# Designing an antibody against a bacterial GIY-YIG nuclease family protein

Target sequence: MEEWHLYLVRTRAGALYTGVAKDVDRRLVEHEASKGKGAKYLRSKGPFKLTYQARIGSRALALKVEAGVKRLSKQKKEELVAAKPKREALLKILAIQSSA

Starting antibody Fv, numbered sequentially along each chain: VH: EVQLVESGAEVKKPGASVKVSCKASGYTSTAYILTWVRQAPGQGLEWMGWILTSFKVRNYAQRLQGRVTMTTDTSTSTAYMELRSLRSDDTAVYYCARRGINVSPDDYNWPGPWGQGTLVTVSS VL: DIQMTQSPSSLSASVGDRVTITCRASQSIYYNLNWYQQKPGKAPKLLISAFNRLQSGVPSRFSGSGSGTDFTLTISSLQPDDFATYYCQQDFFTPYTFGQGTKLEIK

The predicted pose of the binder on its target:
Amino acid sequence: MEEWHLYLVRTRAGALYTGVAKDVDRRLVEHEASKGKGAKYLRSKGPFKLTYQARIGSRALALKVEAGVKRLSKQKKEELVAAKPKREALLKILAIQSSA
Amino acid sequence: EVQLVESGAEVKKPGASVKVSCKASGYTSTAYILTWVRQAPGQGLEWMGWILTSFKVRNYAQRLQGRVTMTTDTSTSTAYMELRSLRSDDTAVYYCARRGINVSPDDYNWPGPWGQGTLVTVSS
Amino acid sequence: DIQMTQSPSSLSASVGDRVTITCRASQSIYYNLNWYQQKPGKAPKLLISAFNRLQSGVPSRFSGSGSGTDFTLTISSLQPDDFATYYCQQDFFTPYTFGQGTKLEIK
Repeated sequence: MEEWHLYLVRTRAGALYTGVAKDVDRRLVEHEASKGKGAKYLRSKGPFKLTYQARIGSRALALKVEAGVKRLSKQKKEELVAAKPKREALLKILAIQSSA
Repeated sequence: EVQLVESGAEVKKPGASVKVSCKASGYTSTAYILTWVRQAPGQGLEWMGWILTSFKVRNYAQRLQGRVTMTTDTSTSTAYMELRSLRSDDTAVYYCARRGINVSPDDYNWPGPWGQGTLVTVSS
Repeated sequence: DIQMTQSPSSLSASVGDRVTITCRASQSIYYNLNWYQQKPGKAPKLLISAFNRLQSGVPSRFSGSGSGTDFTLTISSLQPDDFATYYCQQDFFTPYTFGQGTKLEIK
């Protein structure tokens, strides 16, 4: 079924951008394109390196995770990139309870 | 500069447990990733798992889940890896490796120092 | 799990030779590949992270290239200190799998 992923990309200048997508490869292509479909923040900041990706699940949970990651400091985001936690560890890091 | 010293070699019988220690010296950061990797004689490297101290989260290789526990003791700057229900194919050199966090962004993606390795021999 | 396949498994070379070692991932790991050097009885030593980023203190004769699934370690002019076993490792998907190794021998 549909599975949403959290991902982080590094810009040419070294900044980290957080996003969610069902198809991260397609989303990365959109970010690299000079036309229209990529995130406005990423315009002219390529090339992009995918540094972290985690399968999350539902869209609602993925949006919650995205918001949590975006609230982290730059240093804490770098910790995620270094550790590359799977879904369960990421949820614990963000203090997000999954329905179980 | 951080140095990691592991505990001495051990000989165990099948079914026993082993606990390898990894002591850090020269430390200046409280947040790090500690990784354990093992290498059977004449074989390649196998990632076992890590512990992320800043978030107090652990991740183990699935084939070792249930048999391995990784812990830290911040008061002694020592990490531990315990492997239970030992089998002969657990004979290996066990390495700890440390990765600093809360250093410059460029350092987050690079493994830090490694311990010298601990030989664990499992034989009947 | 991501399988990492190195080629060749071993090779013999002379001092001064240009050496290449390849590493192939079973699916895209983008740029998340590390190269390690290991000498007998010693712990692995990181040479290159993020496919082409030389670790501090690593000689410039070492270089890395590639992306996606195919990566190469190159030693431009082999030195006596370079005879060792080399491992690639992906660090994008847990478990962080290693290649099986490439043993580089004199002659």

All structures and binding effects described here come from computer prediction, not laboratory measurement.

## Mutant 1

Problem: Suppose glycine were introduced in place of both heavy Asn59 and light Phe51. What would happen to binding?

Solution: Predicted binding hardly changes, and the starting design stays. Asn59 has no stable contact and Phe51 only grazes target Lys49, so there seems little to lose.

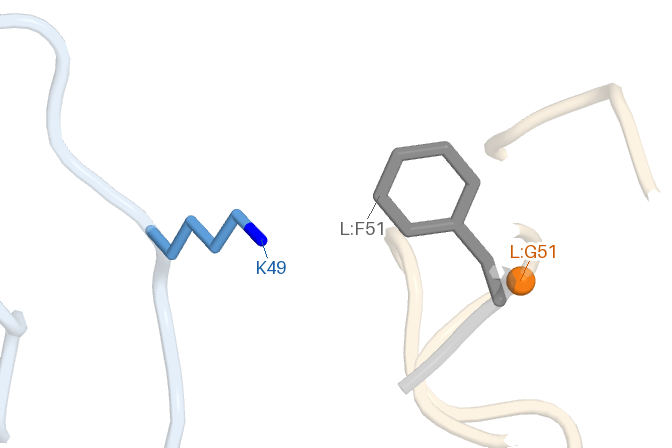
Glycine (orange) in place of light Phe51 (gray), near target Lys49 (blue). Only one of the repeated predictions is pictured each time, with dashes for its possible hydrogen bonds; the text goes by what most predictions agree on, which may be fewer bonds.

## Mutant 2

Problem: Is there any benefit from valine in place of heavy Leu52 and isoleucine in place of light Tyr30?

Solution: None; the pair is a predicted liability. Leu52 packs against target Ala83, while Tyr30 hydrogen-bonds to target Asp25 and touches Leu28 and Leu50. The mutant has no reliable pose, so neither replacement can be singled out.

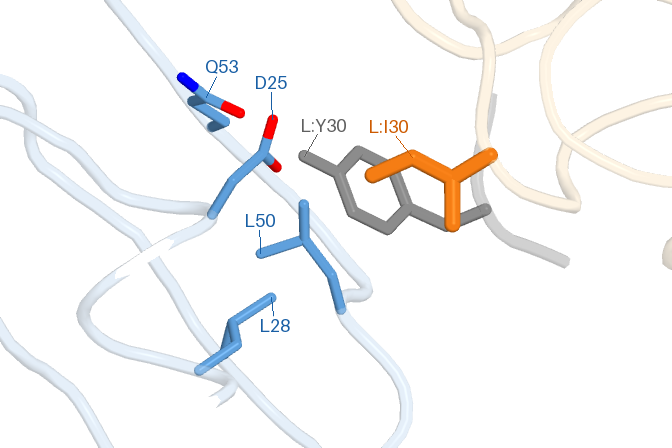
Isoleucine in place of light Tyr30, near target Asp25, Leu28 and Leu50.

## Mutant 3

Problem: How does predicted affinity change with tyrosine in place of light Phe92?

Solution: It falls, and no dependable pose emerges. Phe92, in CDR-L3, lies against the target strand from Leu50 to Gln53, where an added hydroxyl may not fit.

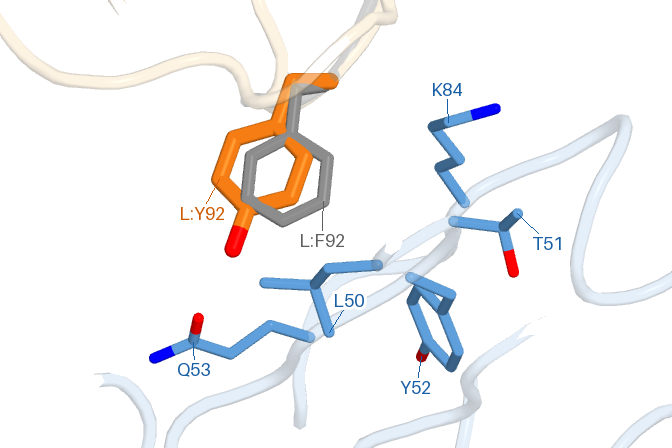
Tyrosine in place of light Phe92, overlaid on the earlier pose beside target Leu50 to Gln53.

## Mutant 4

Problem: Assume valine in place of heavy Ile101 and proline in place of light Phe92. Is binding predicted to drop?

Solution: Yes, it is, and the pose becomes uncertain. Ile101 packs against target Glu79. Proline probably cannot cover the strand as Phe92 does, though either replacement could contribute.

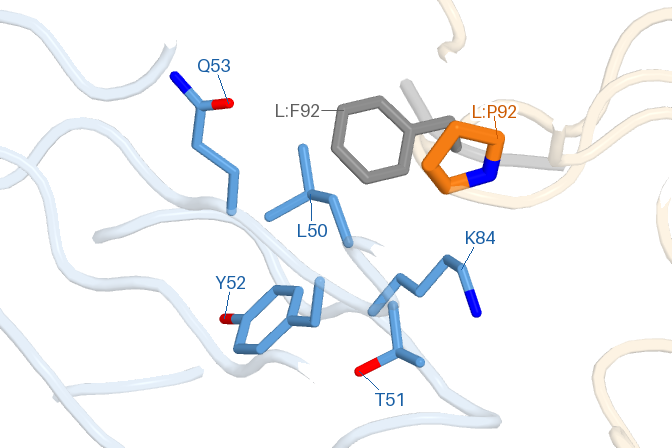
Proline in place of light Phe92, near target Leu50 to Gln53.

## Mutant 5

Problem: Judge the mutant with methionine in place of light Phe92: does binding drop?

Solution: No, predicted binding climbs, making this the best design so far. Methionine touches the same target residues, Leu50, Thr51, Tyr52 and Gln53. Its flexible, nonpolar chain may fit them better than a rigid ring.

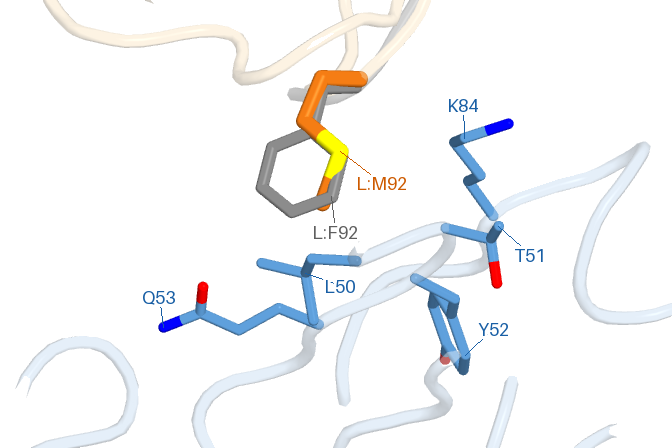
Methionine in place of light Phe92, beside target Leu50 to Gln53.

## Mutant 6

Problem: True or false: isoleucine in place of heavy Pro105 and glutamate in place of light Asp91 change binding very little.

Solution: True, as modelled, so neither is kept. Heavy position 105 only brushes the target around Ala13. Light position 91 bonds to target Lys84 through its own backbone, which glutamate preserves.

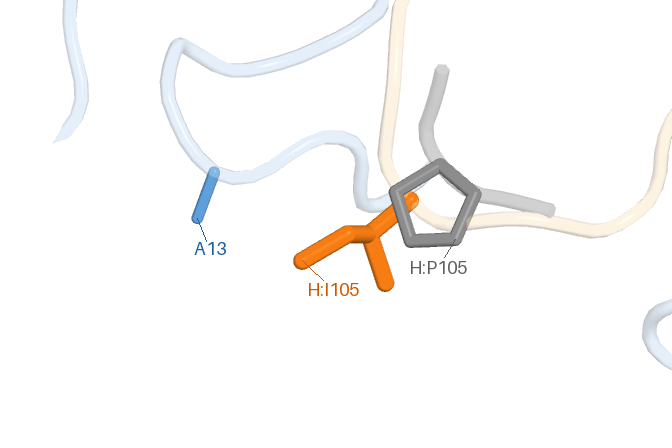
Isoleucine in place of heavy Pro105, near target Ala13.

## Mutant 7

Problem: What would happen with glycine in place of heavy Val57 and histidine in place of light Tyr31?

Solution: Predicted binding weakens. Val57 rests on target Ile93, and Tyr31 on target Lys49. Smaller residues may sacrifice that packing, but without a trustworthy pose the cause stays open.

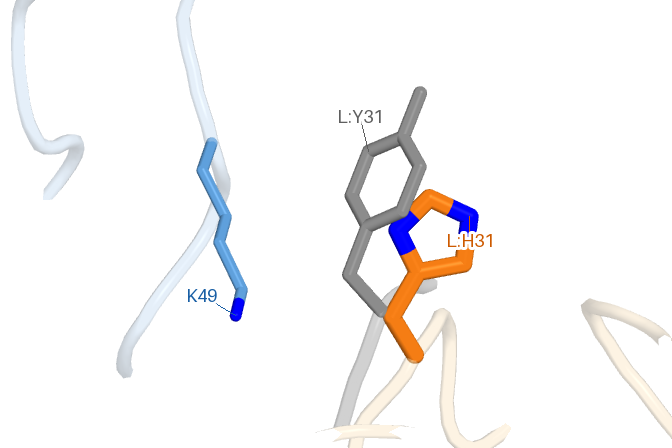
Histidine in place of light Tyr31, near target Lys49.

## Mutant 8

Problem: Does serine in place of heavy Ala31 bring any benefit?

Solution: Neither benefit nor harm is predicted, so alanine stays. It grazes target Gln75 and Glu79, whereas serine hydrogen-bonds to Glu79. That bond may merely replace one with water.

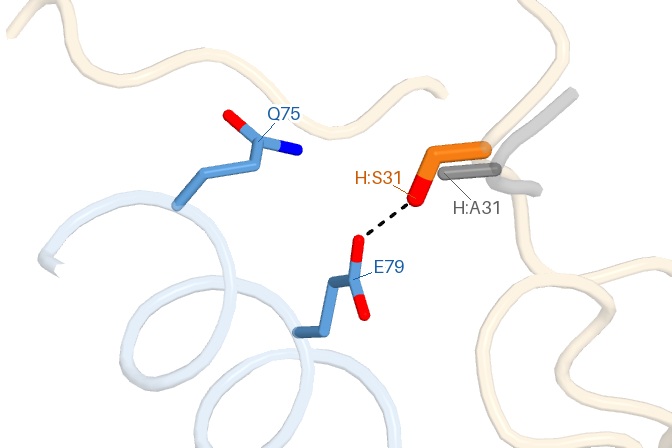
Serine in place of heavy Ala31, near target Gln75 and Glu79.

## Mutant 9

Problem: Describe the change in affinity with proline in place of heavy Asp106 and glutamine in place of light Tyr96.

Solution: Predicted affinity rises sharply, and both replacements carry forward. Glutamine keeps tyrosine's hydrogen bond to the backbone of target Ala83, while heavy position 106 has no steady contact before or after.

Light Thr94 gains bonds to the backbone of target Ala83 and Lys84, and heavy Trp50 reaches target Pro85, although light Asn32 and Met92 lose contacts with target Leu50 and Gln53, respectively. Slimmer glutamine may let CDR-L3 settle closer, or proline may stiffen CDR-H3; their effects cannot be separated.

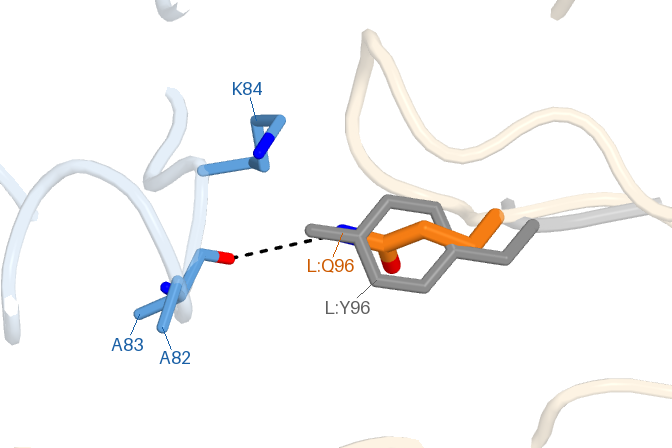
Glutamine in place of light Tyr96, near target Ala82, Ala83 and Lys84.

## Mutant 10

Problem: Assume serine in place of heavy Ala31, now in this new background. Is binding predicted to drop?

Solution: No, it stays level, and alanine remains. Serine again turns a glancing contact into a hydrogen bond with target Glu79, without evident reward.

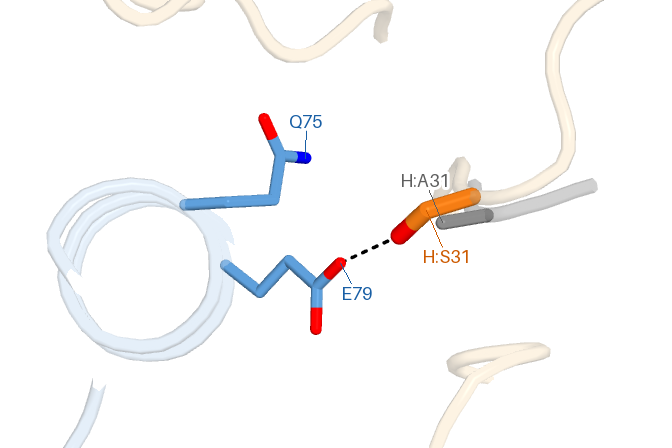
Serine in place of heavy Ala31, beside target Gln75 and Glu79.

## Mutant 11

Problem: With lysine in place of heavy Arg99 and isoleucine in place of light Thr94, does binding drop?

Solution: Yes, predicted binding drops. Lysine, like arginine, only skims target Ala82. Isoleucine retains contact with target Lys86 but loses threonine's bonds to the Ala83 and Lys84 backbone, the likelier cause. Heavy Trp50 and light Gln96 also lose their bonds to target Ala83.

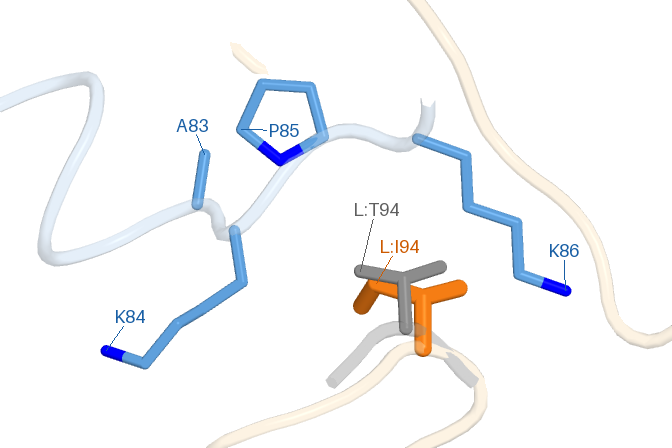
Isoleucine in place of light Thr94, near target Ala83 to Lys86.

## Mutant 12

Problem: True or false: phenylalanine in place of heavy Tyr108 and tryptophan in place of light Phe93 barely alter binding.

Solution: True, by prediction, and neither is adopted. Heavy position 108 still packs against target Arg10 and Glu78, adding Gly14, and light position 93 still meets target Gln53. Either ring seems adequate at each site.

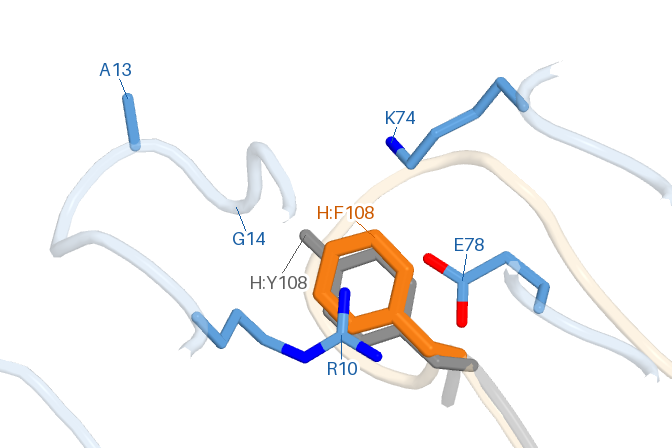
Phenylalanine in place of heavy Tyr108, near target Arg10, Gly14 and Glu78.

## Mutant 13

Problem: Suppose phenylalanine were introduced in place of heavy Leu52 and isoleucine in place of heavy Val57. What would happen?

Solution: Binding is expected to weaken. Phenylalanine touches target Ala83 as well as Glu79, but isoleucine keeps only target Ile93, losing Ala89. Light Thr94 and Gln96 lose their bonds to target Ala83, suggesting that extra bulk in CDR-H2 displaces them.

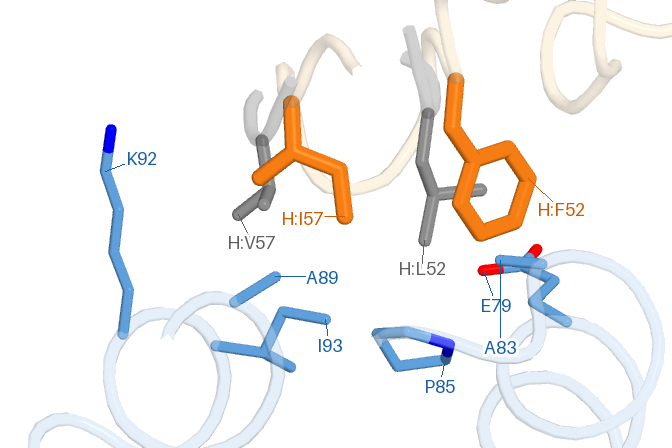
Phenylalanine in place of heavy Leu52 and isoleucine in place of heavy Val57, near target Glu79, Ala83, Ala89 and Ile93.

## Mutant 14

Problem: Is there any benefit from valine in place of heavy Ile33 and lysine in place of heavy Arg99?

Solution: Yes, a predicted benefit, giving a new best design so far. Valine keeps the packing on target Ala82 and Ala83. Where arginine barely reaches Ala82, lysine now hydrogen-bonds to its backbone, despite the like charge of nearby target Lys84. Heavy Asn59 also gains a bond to the backbone of target Lys86. Lysine makes no such bond in mutant 11, so its surroundings probably matter.

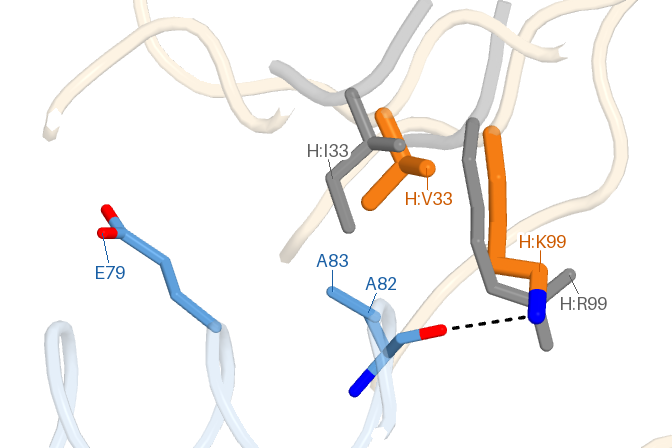
Valine in place of heavy Ile33 and lysine in place of heavy Arg99, near target Ala82 and Ala83.

## Mutant 15

Problem: How does predicted affinity change with glutamate in place of heavy Asp107 and leucine in place of light Thr94?

Solution: It falls. Neither acidic residue makes steady contact. Leucine, lacking a hydroxyl, loses the bonds to the backbone of target Ala83 and Lys84, and heavy Asn59 lets go of target Lys86.

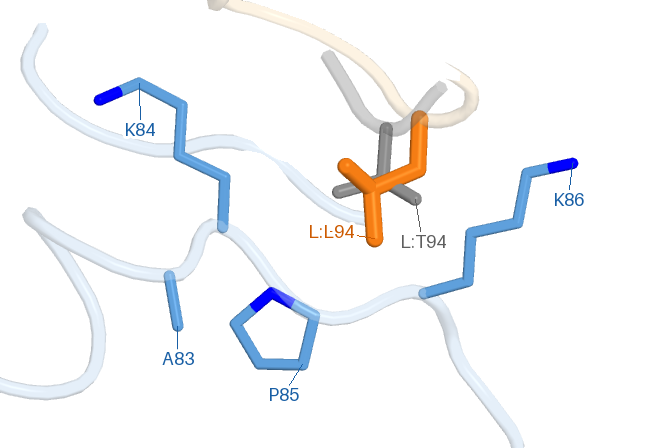
Leucine in place of light Thr94, near target Ala83 to Lys86.

## Mutant 16

Problem: Assume glutamate in place of heavy Asp107 and tyrosine in place of light Phe93. Is binding predicted to drop?

Solution: No, it stays level, and neither is retained. Tyrosine adds a hydrogen bond to the existing packing on target Gln53. Glutamate again makes no lasting contact, which points toward leucine as the trouble in mutant 15.

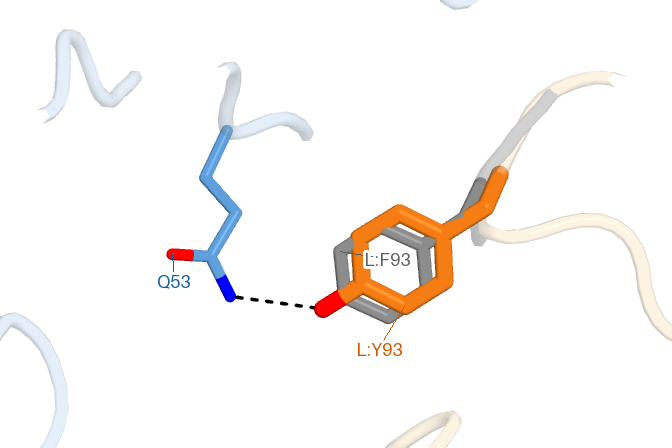
Tyrosine in place of light Phe93, beside target Gln53.

## Mutant 17

Problem: Judge the mutant with glutamine in place of light Thr94: does binding drop?

Solution: Yes, in the model it drops. Glutamine bonds to the backbone of target Ala83 but not Lys84, while heavy Trp50 and Asn59 lose their bonds to target Ala83 and Lys86. Polarity seems insufficient: all three replacements tried here are larger than threonine.

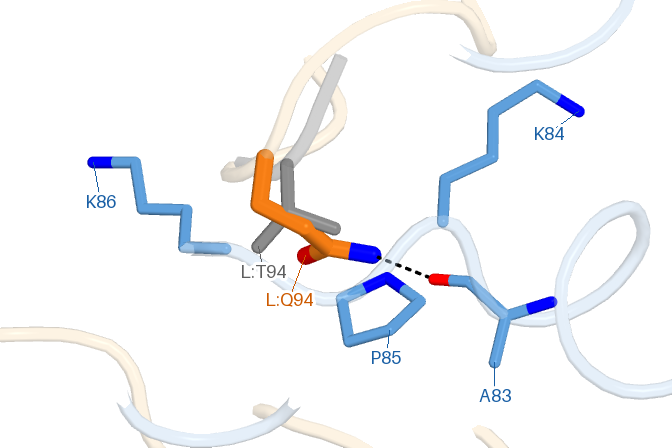
Glutamine in place of light Thr94, near target Ala83 to Lys86.

## Mutant 18

Problem: True or false: valine in place of heavy Ile101 and serine in place of light Tyr30 change binding very little.

Solution: True, as computed, so the best design so far stands. Valine keeps target Glu78 and Glu79 but loses Ala82. Serine gives up the bond to target Asp25 and only brushes Leu50. These contacts appear dispensable in this background.

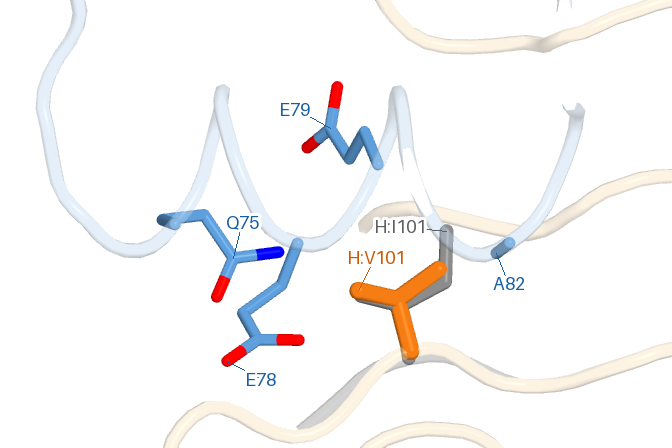
Valine in place of heavy Ile101, near target Glu78, Glu79 and Ala82.

## What this target wants

The best design overall is mutant 14, predicted to bind far better than the start. It carries heavy Val33, Lys99 and Pro106 with light Met92 and Gln96.

Final sequence: VH: EVQLVESGAEVKKPGASVKVSCKASGYTSTAYVLTWVRQAPGQGLEWMGWILTSFKVRNYAQRLQGRVTMTTDTSTSTAYMELRSLRSDDTAVYYCARKGINVSPPDYNWPGPWGQGTLVTVSS VL: DIQMTQSPSSLSASVGDRVTITCRASQSIYYNLNWYQQKPGKAPKLLISAFNRLQSGVPSRFSGSGSGTDFTLTISSLQPDDFATYYCQQDMFTPQTFGQGTKLEIK

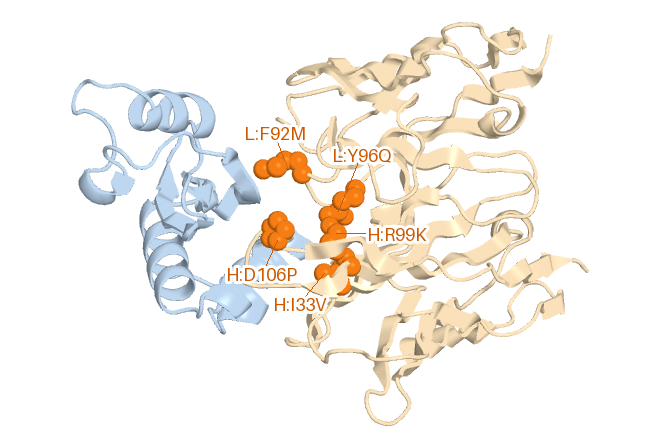
The final complex, with the target pale blue, the binder pale orange and changed side chains as orange spheres.

The predictions favor hydrogen bonds to the target backbone from Ala82 to Lys86, supplied by heavy Trp50, Asn59 and Lys99 and by light Gln96 and the small, polar Thr94. They favor modest nonpolar side chains at heavy 33, 52 and 57, against target Ala82, Ala83, Ala89 and Ile93, and flexible methionine at light 92 along the target's Leu50 strand.

They argue against larger residues at light 94, tyrosine and probably proline at light 92, and enlarging heavy 52 and 57 together. Extra hydrogen bonds to the side chains of target Glu79 or Gln53 bring no predicted gain.